The target is glucosamine-6-phosphate deaminase from an unclassified Candidatus Izimaplasma.

Target sequence: MKLIITKDYEEMSKKAYTEFSSIINKIEEPKIGFATGSTPIGFYKEIVNSYQKNGVSYENLKAYNLDEYIGLNQDNQHRYNYFLNHHIFNKINVKKENIDIILDNNNPILMECDRYSDILSKNPLDVQILGLGANGHVGFNEPGTKFNSKTRVVELNEVTIKDNSRLFSNIDEVPKHAITVGITDILNAKNIILLASGINKSEAVKKMIAGEISELCPASYLQNHNNVTVIIDQEAASKL

Starting minibinder sequence: MSPDEEKAWELSQKLEKMLDAKLAKAKSIEEGLKYKEEVFEIAKKLIRAQFSPELAKFFIKHAEKQFNDMYEDFKKARQ

The predicted pose of the binder on its target:
């Protein structure tokens, strides 16, 4: 693992852009896996700024994602396709035909899992962007996830459902299942950029980098990958 | 998930556990292949019994991929 520790969230986001840009500038049609959540928003703003202010083109970028809730209407603002469209895809010149987001179609759920796993297996991503859960999860690969996990349906844990209940006005609308890209498919990416910010990530960062490889910390499986860049702020690094 | 998709996912998990248990007892790669084929025949029967022909086609295709992946992992663990 290559470790970069930054002063704060803003510097983390700028460093993430520098590392990302250095990889994709060498690639004619870069295949990128995008993460959701609050952590990568600043990094996505740097990508948007590069397009809007510095003339960097993303017309040949091929976009994928890590996960999606099952059971949300296509136009629901809590869908991850909405998140990615809002924060990045609508603000750069990526072509719609180059965006392949999980469940941005009407495929049967299990068929969609197989389709997505097959794509990622046959077409390794050039960069997979990852966030880090406070419990060590990546995507929806929660503690207990096996090393050989594939892209699949998962049941969301009670902590995730409770956290998500803040986003919905009706508890019955809270998703209980998701599709997540599995550990096998994440590790098939050529390069991984993992971002983490804040003190609440510090224990998971310690386990991911310095701990034993364990299913109790799915991010610890990244120790088996040769091209991982971990970019974290001082607070997230505080237990190293 | 629709009711059919939830049934398919639950069945998929039960079939995974069944194959996992049999592969754990397999004494050779050849015995593992026989168990994969045996559980796949059971899966086809159960899926056809529970779903329309069109849905059954999709869920059988999923089961086949799932079992092939599990068998490949089983082979790798013995090397």
């Amino acid at each position: 693992m290559k470790l970069i520790i930054t002063k704060d969230y803003e510097e983390m986001s700028k460093k993430a852009y520098t590392e990302f840009s250095s990889i994709i500038n060498k690639i004619e049609e870069p295949k990128i896996g995008f993460a959701t959540g609050s952590t990568p928003i600043g990094f996505y703003k740097e990508i948007v700024n590069s397009y809007q202010k510095n003339g960097v083109s993303y017309e040949n970028l091929k976009a994928y994602n890590l996960d999606e809730y099952i059971g949300l209407n296509q136009d629901n603002q809590h869908r991850y396709n909405y998140f990615l469209n809002h924060h990045i895809f609508n603000k750069i010149n990526v072509k719609k035909e180059n965006i392949d987001i999980i469940l941005d179609n009407n495929n049967p759920i299990l068929m969609e899992c197989d389709r997505y796993s097959d794509i990622l297996s046959k077409n390794p991503l050039d960069v997979q962007i990852l966030g880090l859960g406070a419990n060590g999860h990546v995507g929806f690969n929660e503690p207990g996830t096996k090393f050989n996990s594939k892209t699949r349906v998962v049941e969301l844990n009670e902590v995730t459902i409770k956290d998500n209940s803040r986003l919905f006005s009706n508890i019955d609308e809270v998703p209980k299942h998701a599709i997540t890209v599995g550990i096998t498919d994440i590790l098939n990416a050529k390069n991984i950029i993992l971002l983490a910010s804040g003190i609440n990530k510090s224990e998971a960062v310690k386990k991911m980098i310095a701990g034993e490889i364990s299913e109790l910390c799915p991010a610890s499986y990244l120790q088996n990958h040769n091209n991982v860049t971990v970019i974290i702020d001082q607070e997230a690094a505080s237990k190293l | 998930m629709s009711p059919d998709e939830e049934k398919a996912w639950e069945l998929s998990q039960k079939l995974e556990k069944m194959l996992d248990a049999k592969l754990a007892k397999a004494k050779s790669i050849e015995e593992g292949l026989k168990y994969k084929e045996e559980v796949f025949e059971i899966a086809k029967k159960l899926i056809r019994a529970q779903f329309s022909p069109e849905l059954a086609k999709f869920f059988i295709k999923h089961a086949e991929k799932q079992f092939n992946d599990m068998y490949e992992d089983f082979k790798k663990a013995r090397q």

All structures and binding effects described here are computed, and only experiments could confirm them.

## Mutant 1: E5A, F59M, H62L

Combining E5A in the binder's first helix with F59M and H62L in its third sharply decreases predicted affinity. In the parent, here the starting design, Glu5 hydrogen-bonds to the backbone of target Ile109, Phe59 rests on target Leu110, and His62 hydrogen-bonds to target Asp114. The mutant cannot be placed reliably. Losing the polar side chains may matter, but the three effects are inseparable.

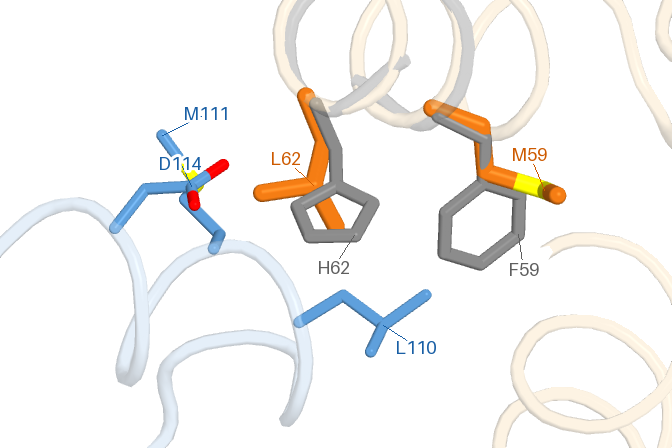
H62L and F59M are overlaid on the parent's pose near target Leu110, Met111 and Asp114, with old side chains gray, new ones orange and target residues blue. Each close-up shows one of several predicted models, with close polar atoms joined by dashes; the text follows the consensus of the predictions, so the two can differ.

## Mutant 2: F59Y

F59Y, in the third helix, is predicted to stabilize the complex. Tyrosine keeps the aromatic ring against target Leu110, and neighbouring binder Phe58 gains a contact with target Pro108. The added hydroxyl has no evident partner, so a subtle change in seating may be responsible. This mutant becomes the parent.

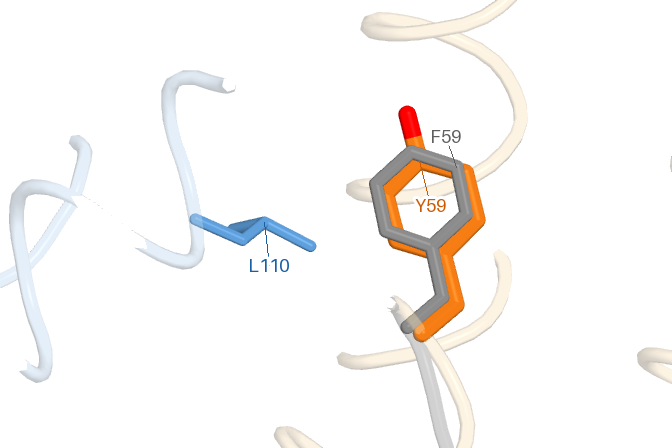
F59Y is shown with target Leu110.

## Mutant 3: E5G, A8L, D73N

With E5G and A8L in the first helix and D73N in the third, the modelled interface deteriorates severely. In the parent, Glu5 holds target Ile109, Ala8 grazes target Leu110, and Asp73 hydrogen-bonds to target Asn148. No dependable binding mode emerges. Glycine may loosen the helix and leucine may crowd the target, but neither is tested alone.

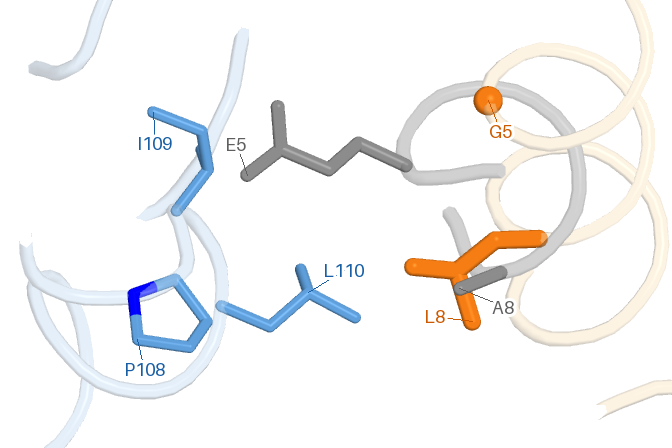
E5G and A8L are overlaid on the parent's pose beside target Pro108, Ile109 and Leu110.

## Mutant 4: W9M

The first-helix mutation W9M is predicted to be strongly deleterious. Binder Trp9 lies against target Val153 and His177. Methionine keeps the valine contact and reaches target Leu110, but loses the histidine. A thin, flexible chain probably cannot replace the broad, rigid surface of an indole ring.

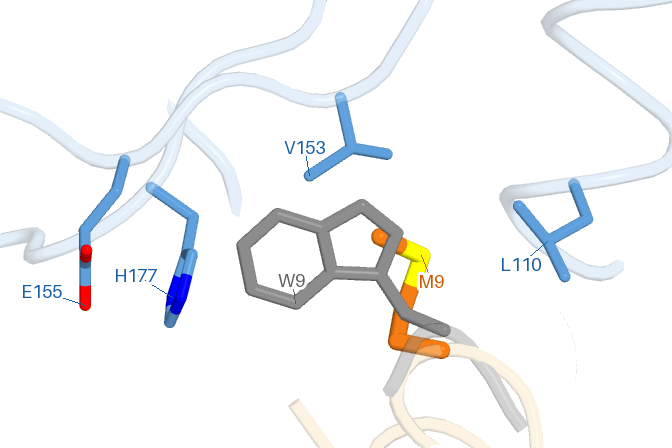
W9M is shown with target Leu110, Val153, Glu155 and His177.

## Mutant 5: A8E

Predicted affinity decreases steeply with A8E. The parent's Ala8, on the first helix, only brushes target Leu110, and the mutant's position on the target is uncertain. Glutamate adds both bulk and charge beside a hydrophobic residue, and either could be the problem.

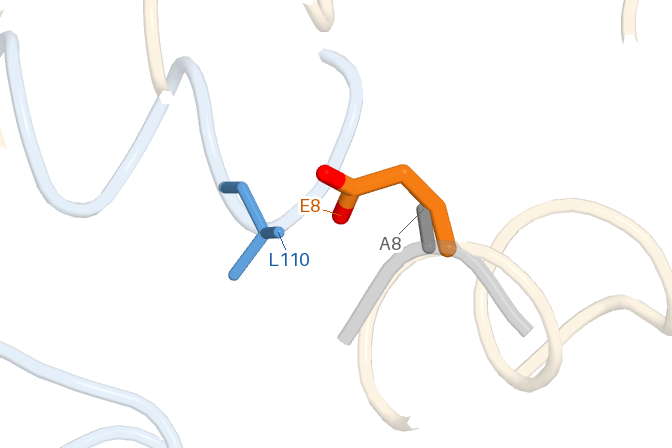
A8E is shown beside target Leu110.

## Mutant 6: D69R

D69R, a charge reversal in the third helix, is predicted to be neutral. Binder Asp69 forms a salt bridge with target Lys150. Arginine still lies against that lysine but pairs with target Asp118, while binder Gln66 gains a hydrogen bond to target Asp114. The gains and losses appear to cancel, and the parent keeps Asp69.

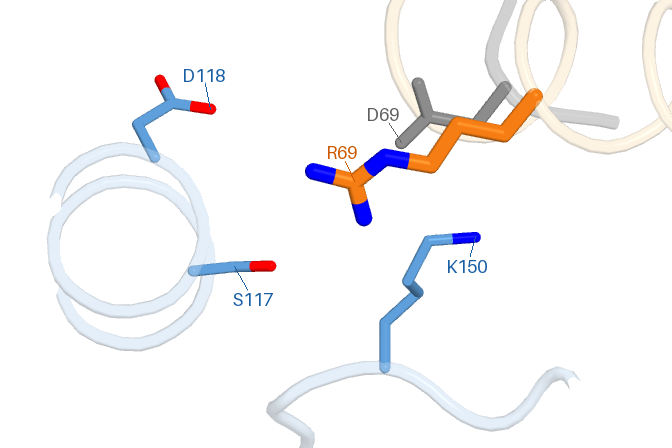
D69R is shown with target Ser117, Asp118 and Lys150.

## Mutant 7: M1H

M1H, at the binder's N-terminus, is predicted to destabilize the complex greatly. Although it sits in a loop, Met1 nestles against target Ile70 and His177. With histidine there, no convincing arrangement of the complex is found. A stiffer, more polar ring may fit this spot less well than methionine's pliable hydrophobic chain.

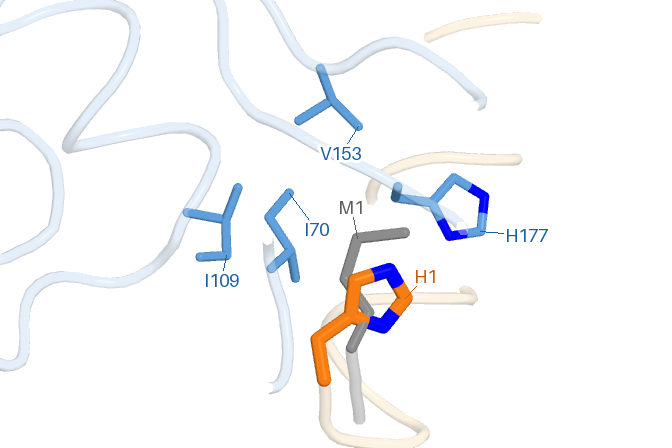
M1H is shown with target Ile70, Ile109, Val153 and His177.

## Mutant 8: K65E

The modelled interface deteriorates markedly with K65E in the third helix. Binder Lys65 runs along target Asp114 and forms a salt bridge with target Asp118. Glutamate loses that bridge and brings a negative charge close to Asp114. The likely repulsion seems to outweigh a new packing contact between binder Asp73 and target Asn148.

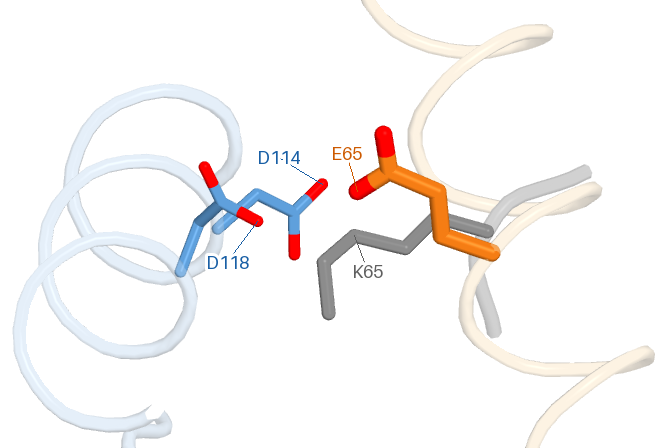
K65E is shown with target Asp114 and Asp118.

## Mutant 9: A8F

A8F causes a large decrease in predicted affinity. Where the first helix's Ala8 just reaches target Leu110, phenylalanine leaves the binder without a well-defined placement. Since a hydrophobic ring fares badly here, as charged glutamate does, limited room is a likelier explanation than charge alone.

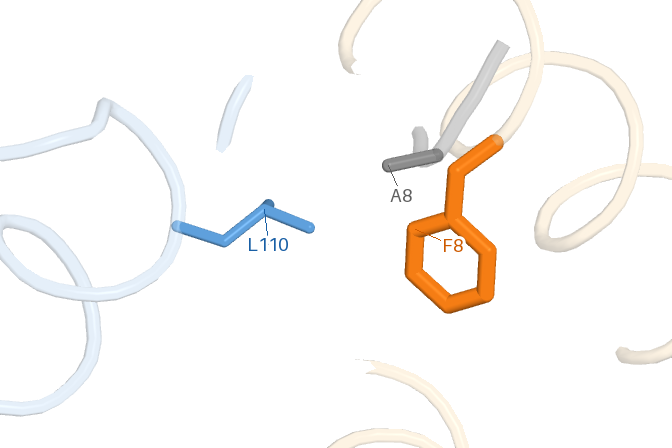
A8F is shown beside target Leu110.

## Mutant 10: K65L

K65L is predicted to be deleterious, though less so than K65E. Leucine preserves the third helix's contact with target Asp114 but cannot form lysine's salt bridge to target Asp118. This ordering suggests that removing the positive charge carries one cost and introducing a negative charge adds another.

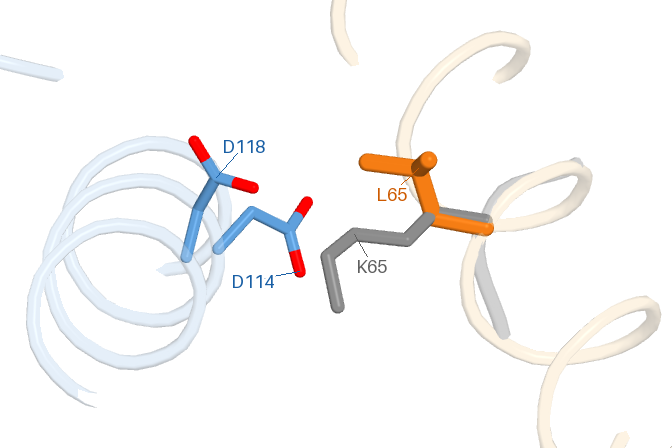
K65L is shown with target Asp114 and Asp118.

## Mutant 11: M1Q, E5P, D73T

Together, M1Q, E5P and D73T are predicted to destabilize the complex severely. They replace the N-terminal methionine on target Ile70 and His177, the first-helix glutamate on target Ile109, and the third-helix aspartate bonded to target Asn148. The resulting model is too uncertain to read contacts from. Proline can distort a helix, but any of the three could contribute.

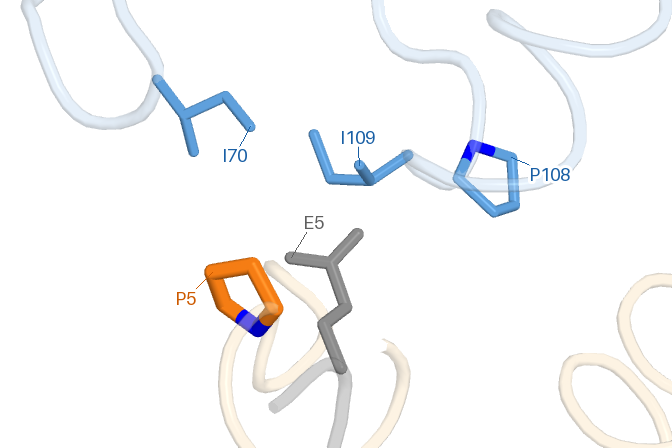
E5P is shown with target Ile70, Pro108 and Ile109.

## Mutant 12: K65V

Predicted affinity decreases with K65V. Like leucine at this third-helix position, valine touches target Asp114 and gives up the salt bridge to target Asp118. Two differently shaped hydrophobic residues now give similar results, which points to lysine's charge as the missing ingredient.

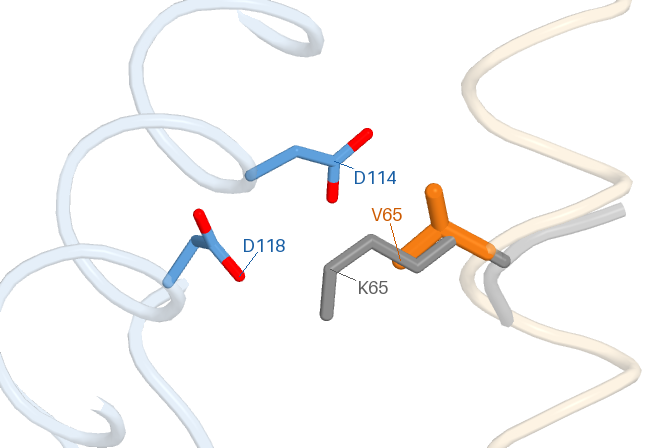
K65V is shown with target Asp114 and Asp118.

## Mutant 13: F58N

The modelled interface improves with F58N in the third helix. Binder Phe58 contacts target Pro108 and Met111, whereas asparagine touches only Met111, which binder His62 now also reaches. The smaller side chain may let the helix settle differently, although the contacts do not fully explain the gain. This mutant, which retains F59Y, becomes the parent.

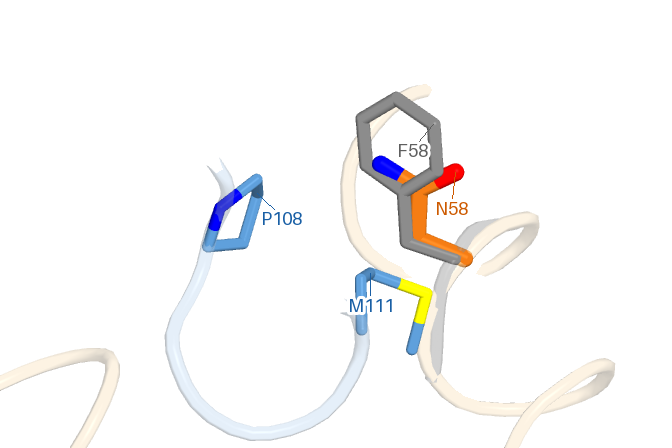
F58N is shown with target Pro108 and Met111.

## Mutant 14: E6A, H62Q, D69N

E6A in the first helix, with H62Q and D69N in the third, is predicted to be highly deleterious. In the parent, Glu6 and Asp69 only skim target His177 and Lys150, respectively, while His62 contacts target Leu110 and Met111 and hydrogen-bonds to target Asp114. The mutant finds no trustworthy docking position. Its many lost contacts would make His62 the natural suspect, but this remains an inference.

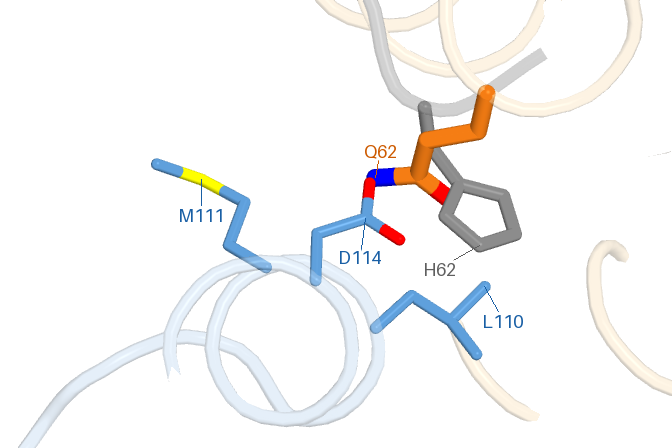
H62Q is shown with target Leu110, Met111 and Asp114.

## Mutant 15: E5D, E10K, I47G

Predicted affinity increases when E5D and E10K in the first helix are combined with I47G in the second. The shorter Asp5 keeps both the packing and the backbone hydrogen bond to target Ile109. Binder positions 10 and 47 make no persistent target contact before or after. Elsewhere, binder Met1, Tyr59 and His62 lose contact with target Ile109, Leu110 and Met111, respectively. These changes do not explain the gain, and no single mutation can be credited. All three are kept.

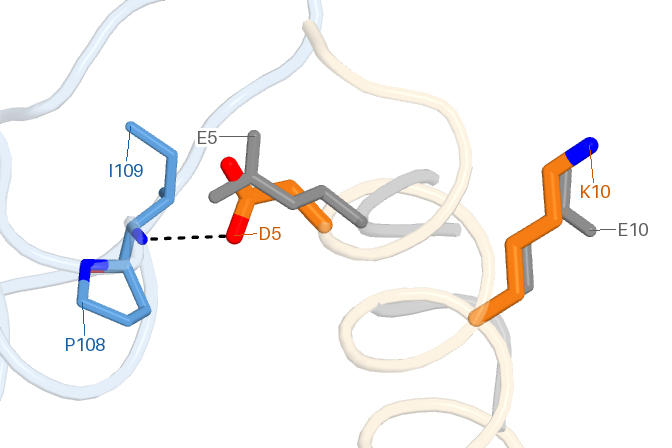
E5D and E10K are shown with target Pro108 and Ile109.

## The final design

Mutant 15 is the best design overall, carrying E5D, E10K, I47G, F58N and F59Y. Its interface is modelled with confidence, and its predicted affinity is far higher than that of the starting design.

Final sequence: MSPDDEKAWKLSQKLEKMLDAKLAKAKSIEEGLKYKEEVFEIAKKLGRAQFSPELAKNYIKHAEKQFNDMYEDFKKARQ

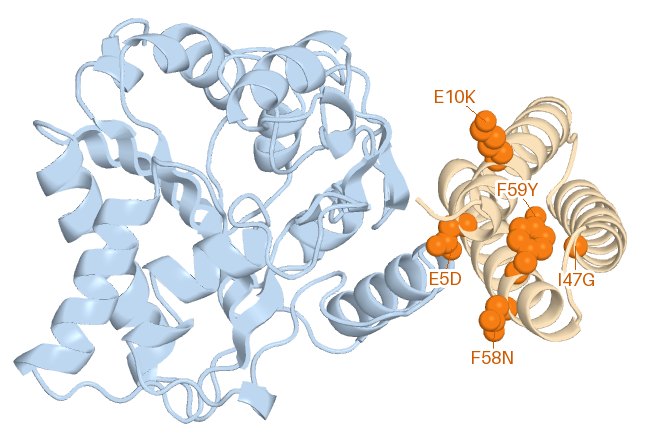
The final complex is shown with the target pale blue, the binder pale orange and side chains that differ from the start as orange spheres.

At the binder's N-terminal end, the predictions favor a flexible hydrophobic Met1 against target Ile70 and His177, and a broad aromatic Trp9 across target Val153, Glu155 and His177. Binder position 8 appears to need a small residue beside target Leu110. An acidic side chain at position 5 bonds to the backbone of target Ile109, though its contribution is never isolated.

On the third helix, the predictions favor a positive Lys65 facing target Asp114 and Asp118, and prefer asparagine to phenylalanine at 58, beside target Met111. Tyrosine is preferred at 59, although its contact with target Leu110 does not persist. Binder His62, bonded to target Asp114, and Asp73, bonded to target Asn148, seem worth keeping, but are only changed alongside other mutations. Position 69, near target Lys150, accepts aspartate or arginine. The changes to avoid are histidine at 1, bulk at 8, loss of the ring at 9, and an uncharged or, above all, acidic residue at 65.